Designing a minibinder against a bacterial DUF2325 domain-containing protein

How do you grip a surface that is greasy in one place and positively charged right next door? That is the problem posed by our target, a bacterial DUF2325 domain-containing protein. Its site combines methionines and cysteines, a strand with backbone groups available for hydrogen bonding, and a helix rich in arginine.

Here is the target: MQISLIGGLDRLQRHYREEAQKLGIELRVYNTAETNLAAKVSHCQAVLLLTGKISHRARREVMKVARAQRIPVSMSHQCGVCAVRDCLNCLQQQGATRS

And here is the starting binder, 86 residues long: SVEEILDRVEALIGSGAPAQMFINAGYWQVYMPEDDPLSRRTLERIRDIAQRLHEAAKRTPASPGQRRELDRLYRRVMRLLEKRMQ

Backbone model:
Amino acid sequence: MQISLIGGLDRLQRHYREEAQKLGIELRVYNTAETNLAAKVSHCQAVLLLTGKISHRARREVMKVARAQRIPVSMSHQCGVCAVRDCLNCLQQQGATRS
Amino acid sequence: SVEEILDRVEALIGSGAPAQMFINAGYWQVYMPEDDPLSRRTLERIRDIAQRLHEAAKRTPASPGQRRELDRLYRRVMRLLEKRMQ
């Protein structure tokens, strides 16, 4: 399962990837300055938005494409590793029930 | 569509969903009105669902951080709707 994570703390990216790996999730990490997020996100099965570290433009772009393509989105203001783990578990459960 | 999103959010009420699902729903309700011209009827539906979702979320197990985020999202939705329906 391939998930796009947008935002978060740069110093925690390794920890985010480790949590995803434990769950068998292929995590693609983009920061809020990334261009063409809509195209990049549209090829993933789910999106994780860390709303405390994302620009309004990036959030709107991503939510618009996820809404249009019915891509599951999990959102959190908290950027800690535990919050990310909770969001990944939620998305994985959604993916398993939507087979 | 707005109505399709609202149908999904409303379905969480009584579903036994985890707290993170309620948080996701709150974010959709906060941001969905941002980009759409919404009729008064649709805004009233959002308000009804937000109030019912808030009550349902109280019965859902949640960490203190999740509880704070749920409360903050509810206040944001209600404040947004108050301004839009003046």

Every structure and every change in binding I describe comes from a computational model, and none is measured.

At the start, the binder's second helix lies across the target's strand around M75 and reaches the helices on either side. The loop after it faces the target's arginines, while the binder's first and fourth helices touch the margins. Each variant is built on the best design so far, the current lead, and judged against it.

1. We begin with Q to Y at position 20, in the binder's second helix. The glutamine hydrogen bonds to the backbone of target M75 and rests against C87 and C90. Honestly, this mutant looks like a large step backward in predicted binding, and the starting design stays. The model finds no convincing placement for it. My inference is that a bulky ring cannot reproduce the slender amide's bond to the strand.

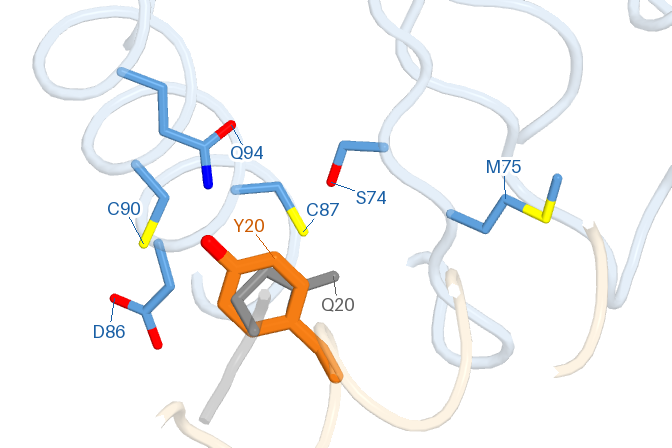
Q to Y at position 20, with the old side chain gray, the new one orange, and target residues including M75, C87 and C90 blue. Throughout, dashed lines are the polar contacts of just the one model drawn; the text goes by what most predictions agree on, which may be fewer bonds.

2. Now take M to R at position 21, where the methionine leans on target C90 and Q94. The predicted effect on binding is about neutral, and the current lead is unchanged. Arginine touches those same residues, so its long aliphatic stem can probably stand in for methionine.

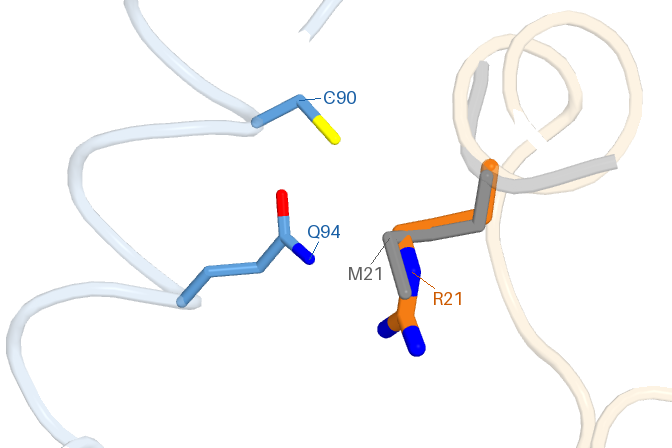
M to R at position 21, beside target C90 and Q94.

3. This variant combines N to D at position 24, Y to F at position 31 and K to R at position 83. In the second helix, N24 hydrogen bonds to target S74 and the M75 backbone, and Y31 lies against target R59 and M63. K83, in the fourth, has no steady partner. The variant probably binds far less strongly, according to the model, and is dropped. No reliable complex emerges. I suspect the aspartate, which lacks asparagine's hydrogen bond donor, but we cannot separate the substitutions.

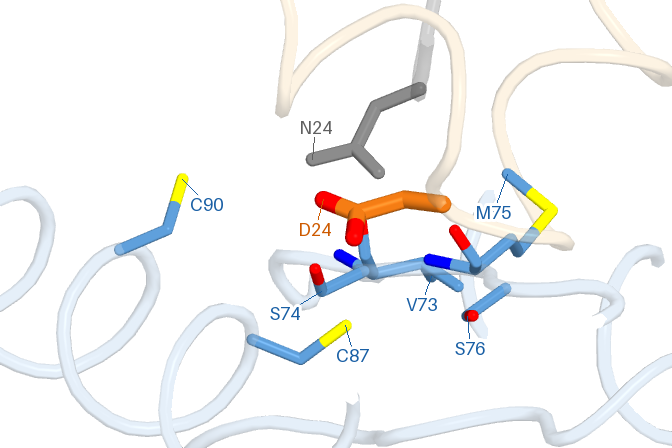
N to D at position 24, overlaid on the earlier pose, with target V73, S74 and M75.

4. Over in the fourth helix, we have Q to F at position 66. The glutamine only grazes target Q78 and D86. The thing to know about this substitution is that it is predicted to weaken the interaction severely, so we leave it behind. The binder's placement becomes uncertain. A phenyl ring may suit these polar neighbors poorly, though such light contacts hardly explain so large a loss.

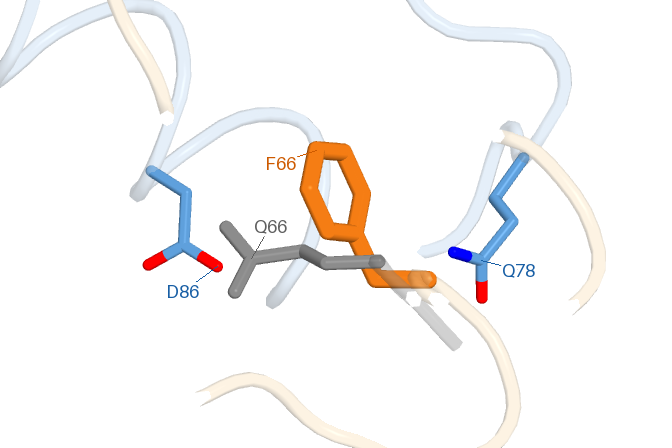
Q to F at position 66, overlaid on the earlier pose, near target Q78 and D86.

5. Consider N to L at position 24, Y to V at position 31 and G to Y at position 65. N24 bonds to the target strand, Y31 covers target R59 and M63, and G65, in the fourth helix, brushes target Q78. The binder bearing these substitutions is predicted to stick far worse than the current lead, which stays. There is no trustworthy pose to inspect. Lost hydrogen bonds, lost aromatic surface or crowding where glycine stood could each be responsible.

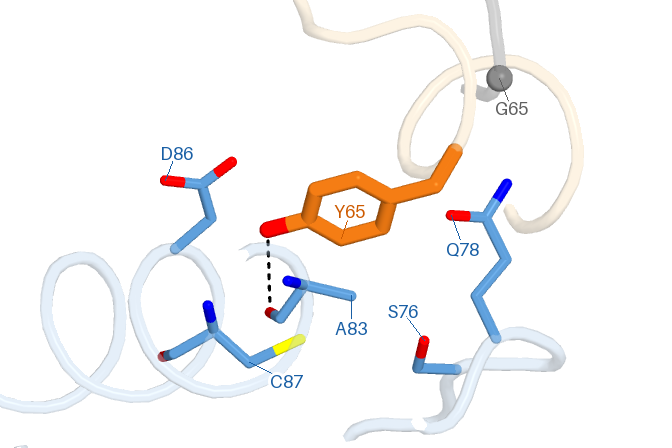
G to Y at position 65, with target residues including S76, Q78 and D86.

6. In the loop after the second helix comes E to Y at position 34. The glutamate forms a salt bridge with target R59. This mutant looks like a step backward in the prediction, and it is not kept. Tyrosine finds no steady partner. The binder also loses the salt bridges from D35 to target R60 and from D36 to target R67, along with I5's contact with R67. That suggests the glutamate helps position the whole loop.

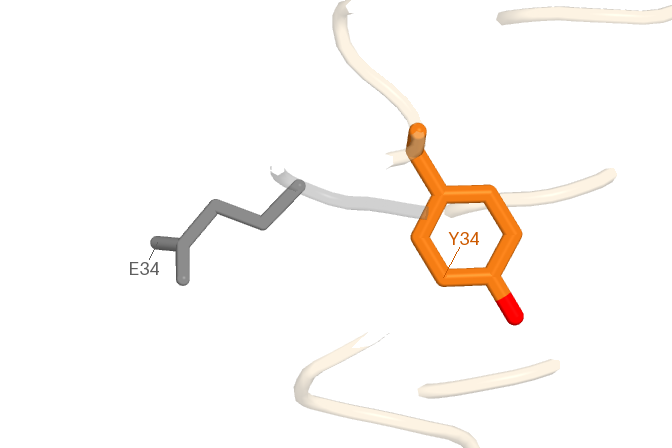
E to Y at position 34, with the old binder overlaid on the new pose and no target residue close enough to draw.

7. Here we have Q to R at position 20, N to L at position 24 and D to E at position 35. Both amides bond to the backbone of target M75, while the loop aspartate pairs with target R60. The computed effect is strongly unfavorable for binding, so the current lead stands. The model cannot settle on a complex. Since glutamate preserves the loop's charge, the missing amides are the likelier cause, though nothing here isolates them.

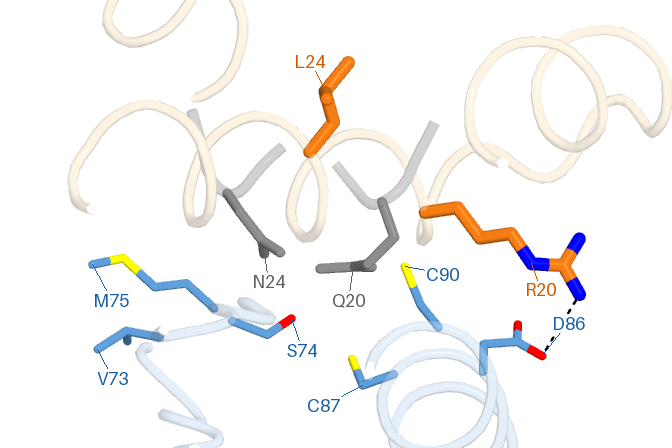
Q to R at position 20 and N to L at position 24, with target S74, M75, C87 and C90.

8. In the first helix, the substitution is R to E at position 8, where the arginine just reaches target R70. This variant is expected to bind far less strongly, and we set it aside. It has no dependable pose, and the contacts do not explain why, since an acid near R70 ought to be welcome. Perhaps another negative charge beside the binder's own E4 and D7 unsettles the helix.

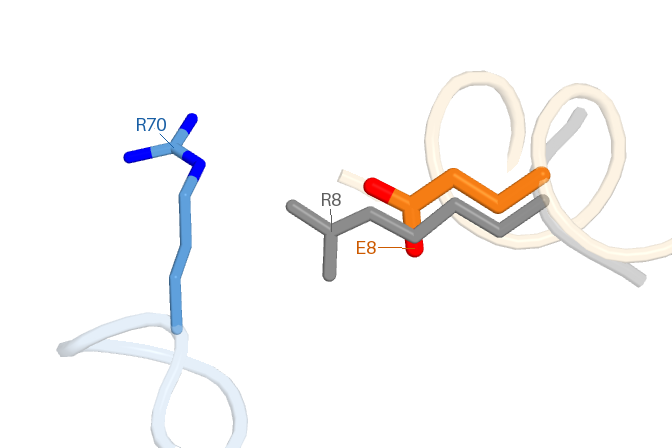
R to E at position 8, overlaid on the earlier pose, near target R70.

9. Back in the second helix, take Y to W at position 27. The tyrosine hydrogen bonds to target T51 and sits against T51 and M75. What to know here is that the substitution strengthens the predicted interaction, making this the current lead. Tryptophan gives up the hydrogen bond, still covers T51 and M75, and reaches target H77. Binder Y31 now also meets T51 and M75, and binder D35 gains a salt bridge to target R59. The broader ring probably fills this patch better and helps its neighbors settle.

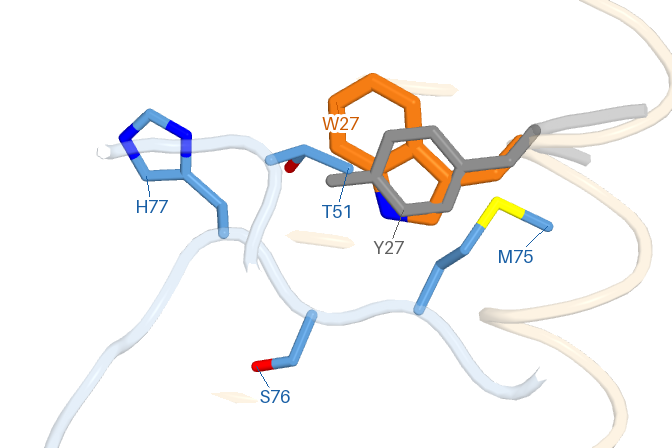
Y to W at position 27, with target T51, M75, S76 and H77.

10. This variant carries P to K at position 18, W to K at position 27 and W to I at position 28. P18 sits in a loop without a steady target contact. W27 covers target T51, M75 and H77, and W28 nestles among target M63, R67, V73 and M75. The resulting binder is modelled as sticking far worse than the current lead and is discarded. Its position on the target is unresolved. Removing both rings plausibly strips out the hydrophobic center, although losing the proline may contribute.

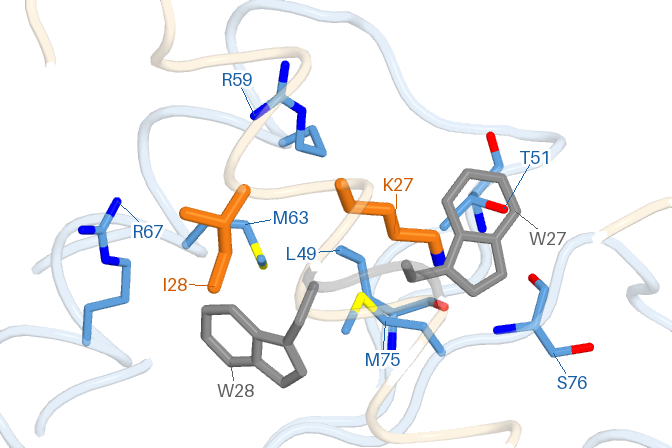
W to I at position 28 and W to K at position 27, overlaid on the earlier pose, with target T51, M63, R67 and M75.

11. Within the second helix, we combine M to R at position 21, Q to M at position 29 and M to L at position 32. Only M21 steadily touches the target, at C90 and Q94. Honestly, this mutant looks like an improvement in predicted binding, and all three substitutions carry forward. R21 keeps those contacts, M29 has no steady partner, and L32 skims target R67, while binder N24 loses its hydrogen bond to target S74. None of that explains the gain. The arginine was neutral alone, which points tentatively to the other substitutions or the combination.

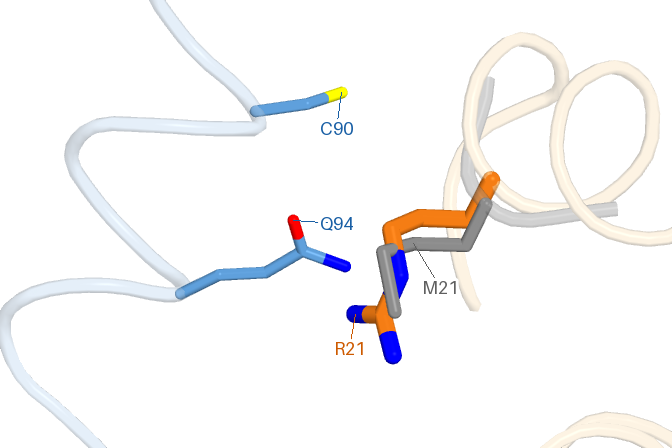
M to R at position 21, shown with target C90 and Q94.

12. In the third helix, we have Q to E at position 51, a residue with no lasting target contact. The effect on computed binding is roughly neutral, and the current lead keeps its glutamine. Glutamate does not engage the target either, so its charge is presumably too remote to matter.

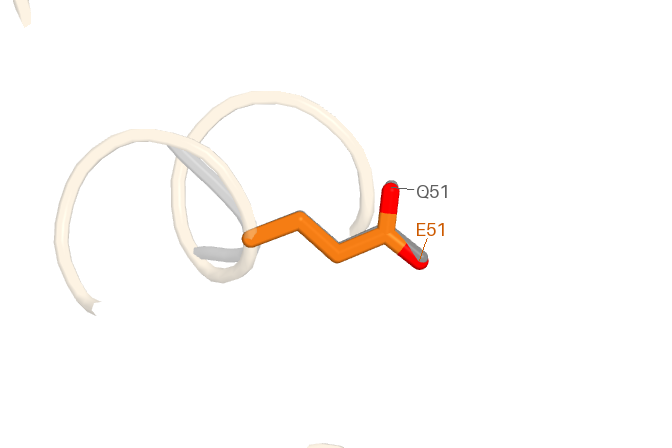
Q to E at position 51, with no target residue near enough to draw.

13. Now consider W to K at position 27 by itself, replacing the ring that lies on target T51, M75 and H77. This variant probably binds far less strongly, by the model's estimate, so tryptophan stays. No credible bound arrangement appears. With tyrosine workable and tryptophan better, I infer that this patch favors a broad aromatic face, which a flexible, charged lysine cannot supply.

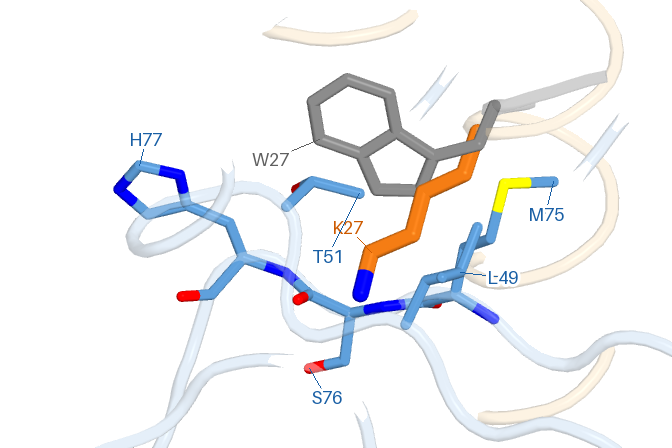
W to K at position 27, overlaid on the earlier pose, with target T51, M75 and H77.

14. Take Q to M at position 20, N to L at position 24 and D to N at position 35. In the current lead, Q20 bonds to the target backbone at M75, N24 does so at V73 and M75, and D35 pairs with target R59 and R60. The point about this combination is that it greatly weakens the modelled interaction, and we drop it. The binder cannot be placed with confidence. Sizes change little, so lost hydrogen bonding and charge are the likely causes, in unknown shares.

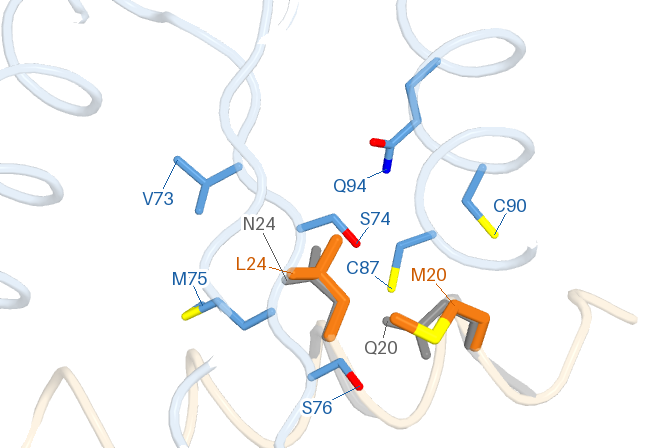
Q to M at position 20 and N to L at position 24, overlaid on the earlier pose, with target V73, S74, M75 and C90.

15. In the loop, we have D to Y at position 36, where the aspartate forms a salt bridge with target R67. The binder bearing this tyrosine is predicted to hold on far worse than the current lead, so the aspartate remains. Tyrosine does hydrogen bond to R67 and lie against it, but binder W28 loses its own contact with that arginine. The new contacts apparently cannot repay the lost charge pair and the disturbed packing.

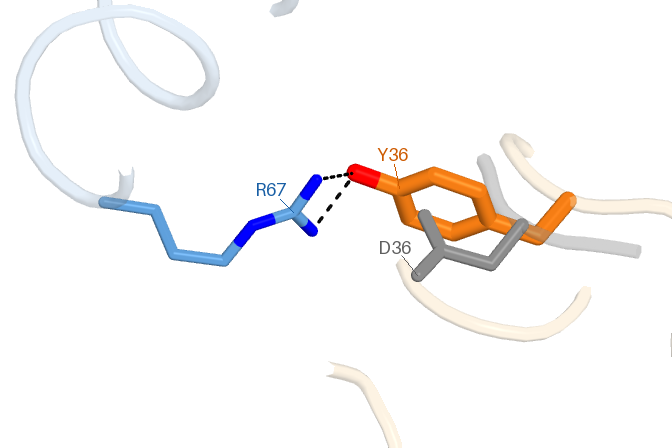
D to Y at position 36, beside target R67.

16. At the end of the second helix comes P to A at position 33. The proline has no steady contact with the target. This mutant looks like an improvement in the prediction and becomes the current lead. Alanine has no steady partner either, but the interface shifts. Binder S1 gains a backbone hydrogen bond to target R67, N24 regains its bond to target S74 while releasing V73, and W27 trades target H77 for R59. Binder E4 loses its salt bridge to target R70. Perhaps removing proline's backbone constraint lets the helix and loop seat better.

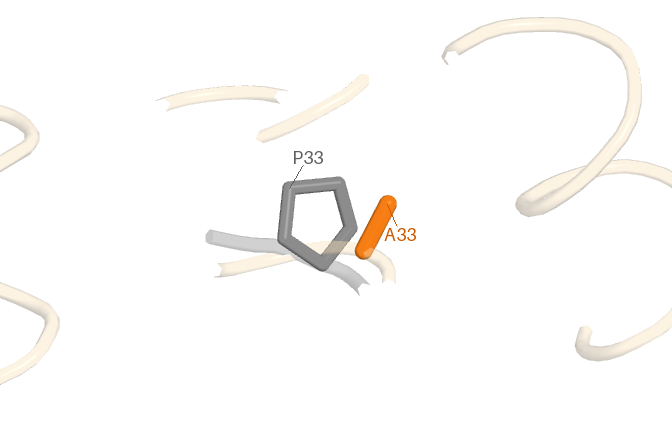
P to A at position 33, with no target residue within drawing distance.

That last variant is the best overall, with a confidently modelled interface and predicted binding far better than the start. It carries M to R at position 21, Y to W at position 27, Q to M at position 29, M to L at position 32 and P to A at position 33.

Here is its sequence: SVEEILDRVEALIGSGAPAQRFINAGWWMVYLAEDDPLSRRTLERIRDIAQRLHEAAKRTPASPGQRRELDRLYRRVMRLLEKRMQ

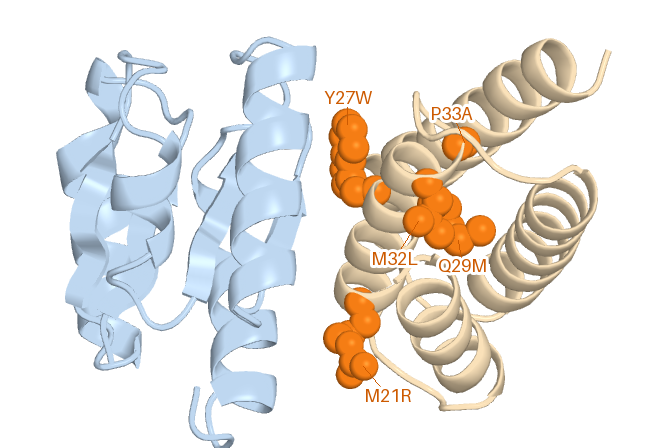
The whole final complex, with the target pale blue, the binder pale orange, and side chains that differ from the start as orange spheres.

So what does this target want from a binder? The predictions favor an aromatic center over target T51, M63 and M75, built from binder W27, W28 and Y31, though only position 27 is tested alone. Beside it, they favor amides at binder positions 20 and 24 that hydrogen bond to the target strand. Every variant replacing either fares far worse, although N24 is only ever changed in company. Toward the target's arginines, they favor an acidic loop at positions 34 to 36. Single substitutions support E34 and D36, even though D36 is not among the final model's steady contacts.

Around that core, binder position 21 accepts methionine or arginine, alanine is preferred to proline at 33, and M29 and L32 are supported only as part of a group. The predictions argue against lysine at 27, against aromatic rings in place of Q20, E34, D36 or Q66, and against reversing the charge of R8. Those results at positions 8 and 66 also warn us that a residue making only slight contact is not necessarily free to change.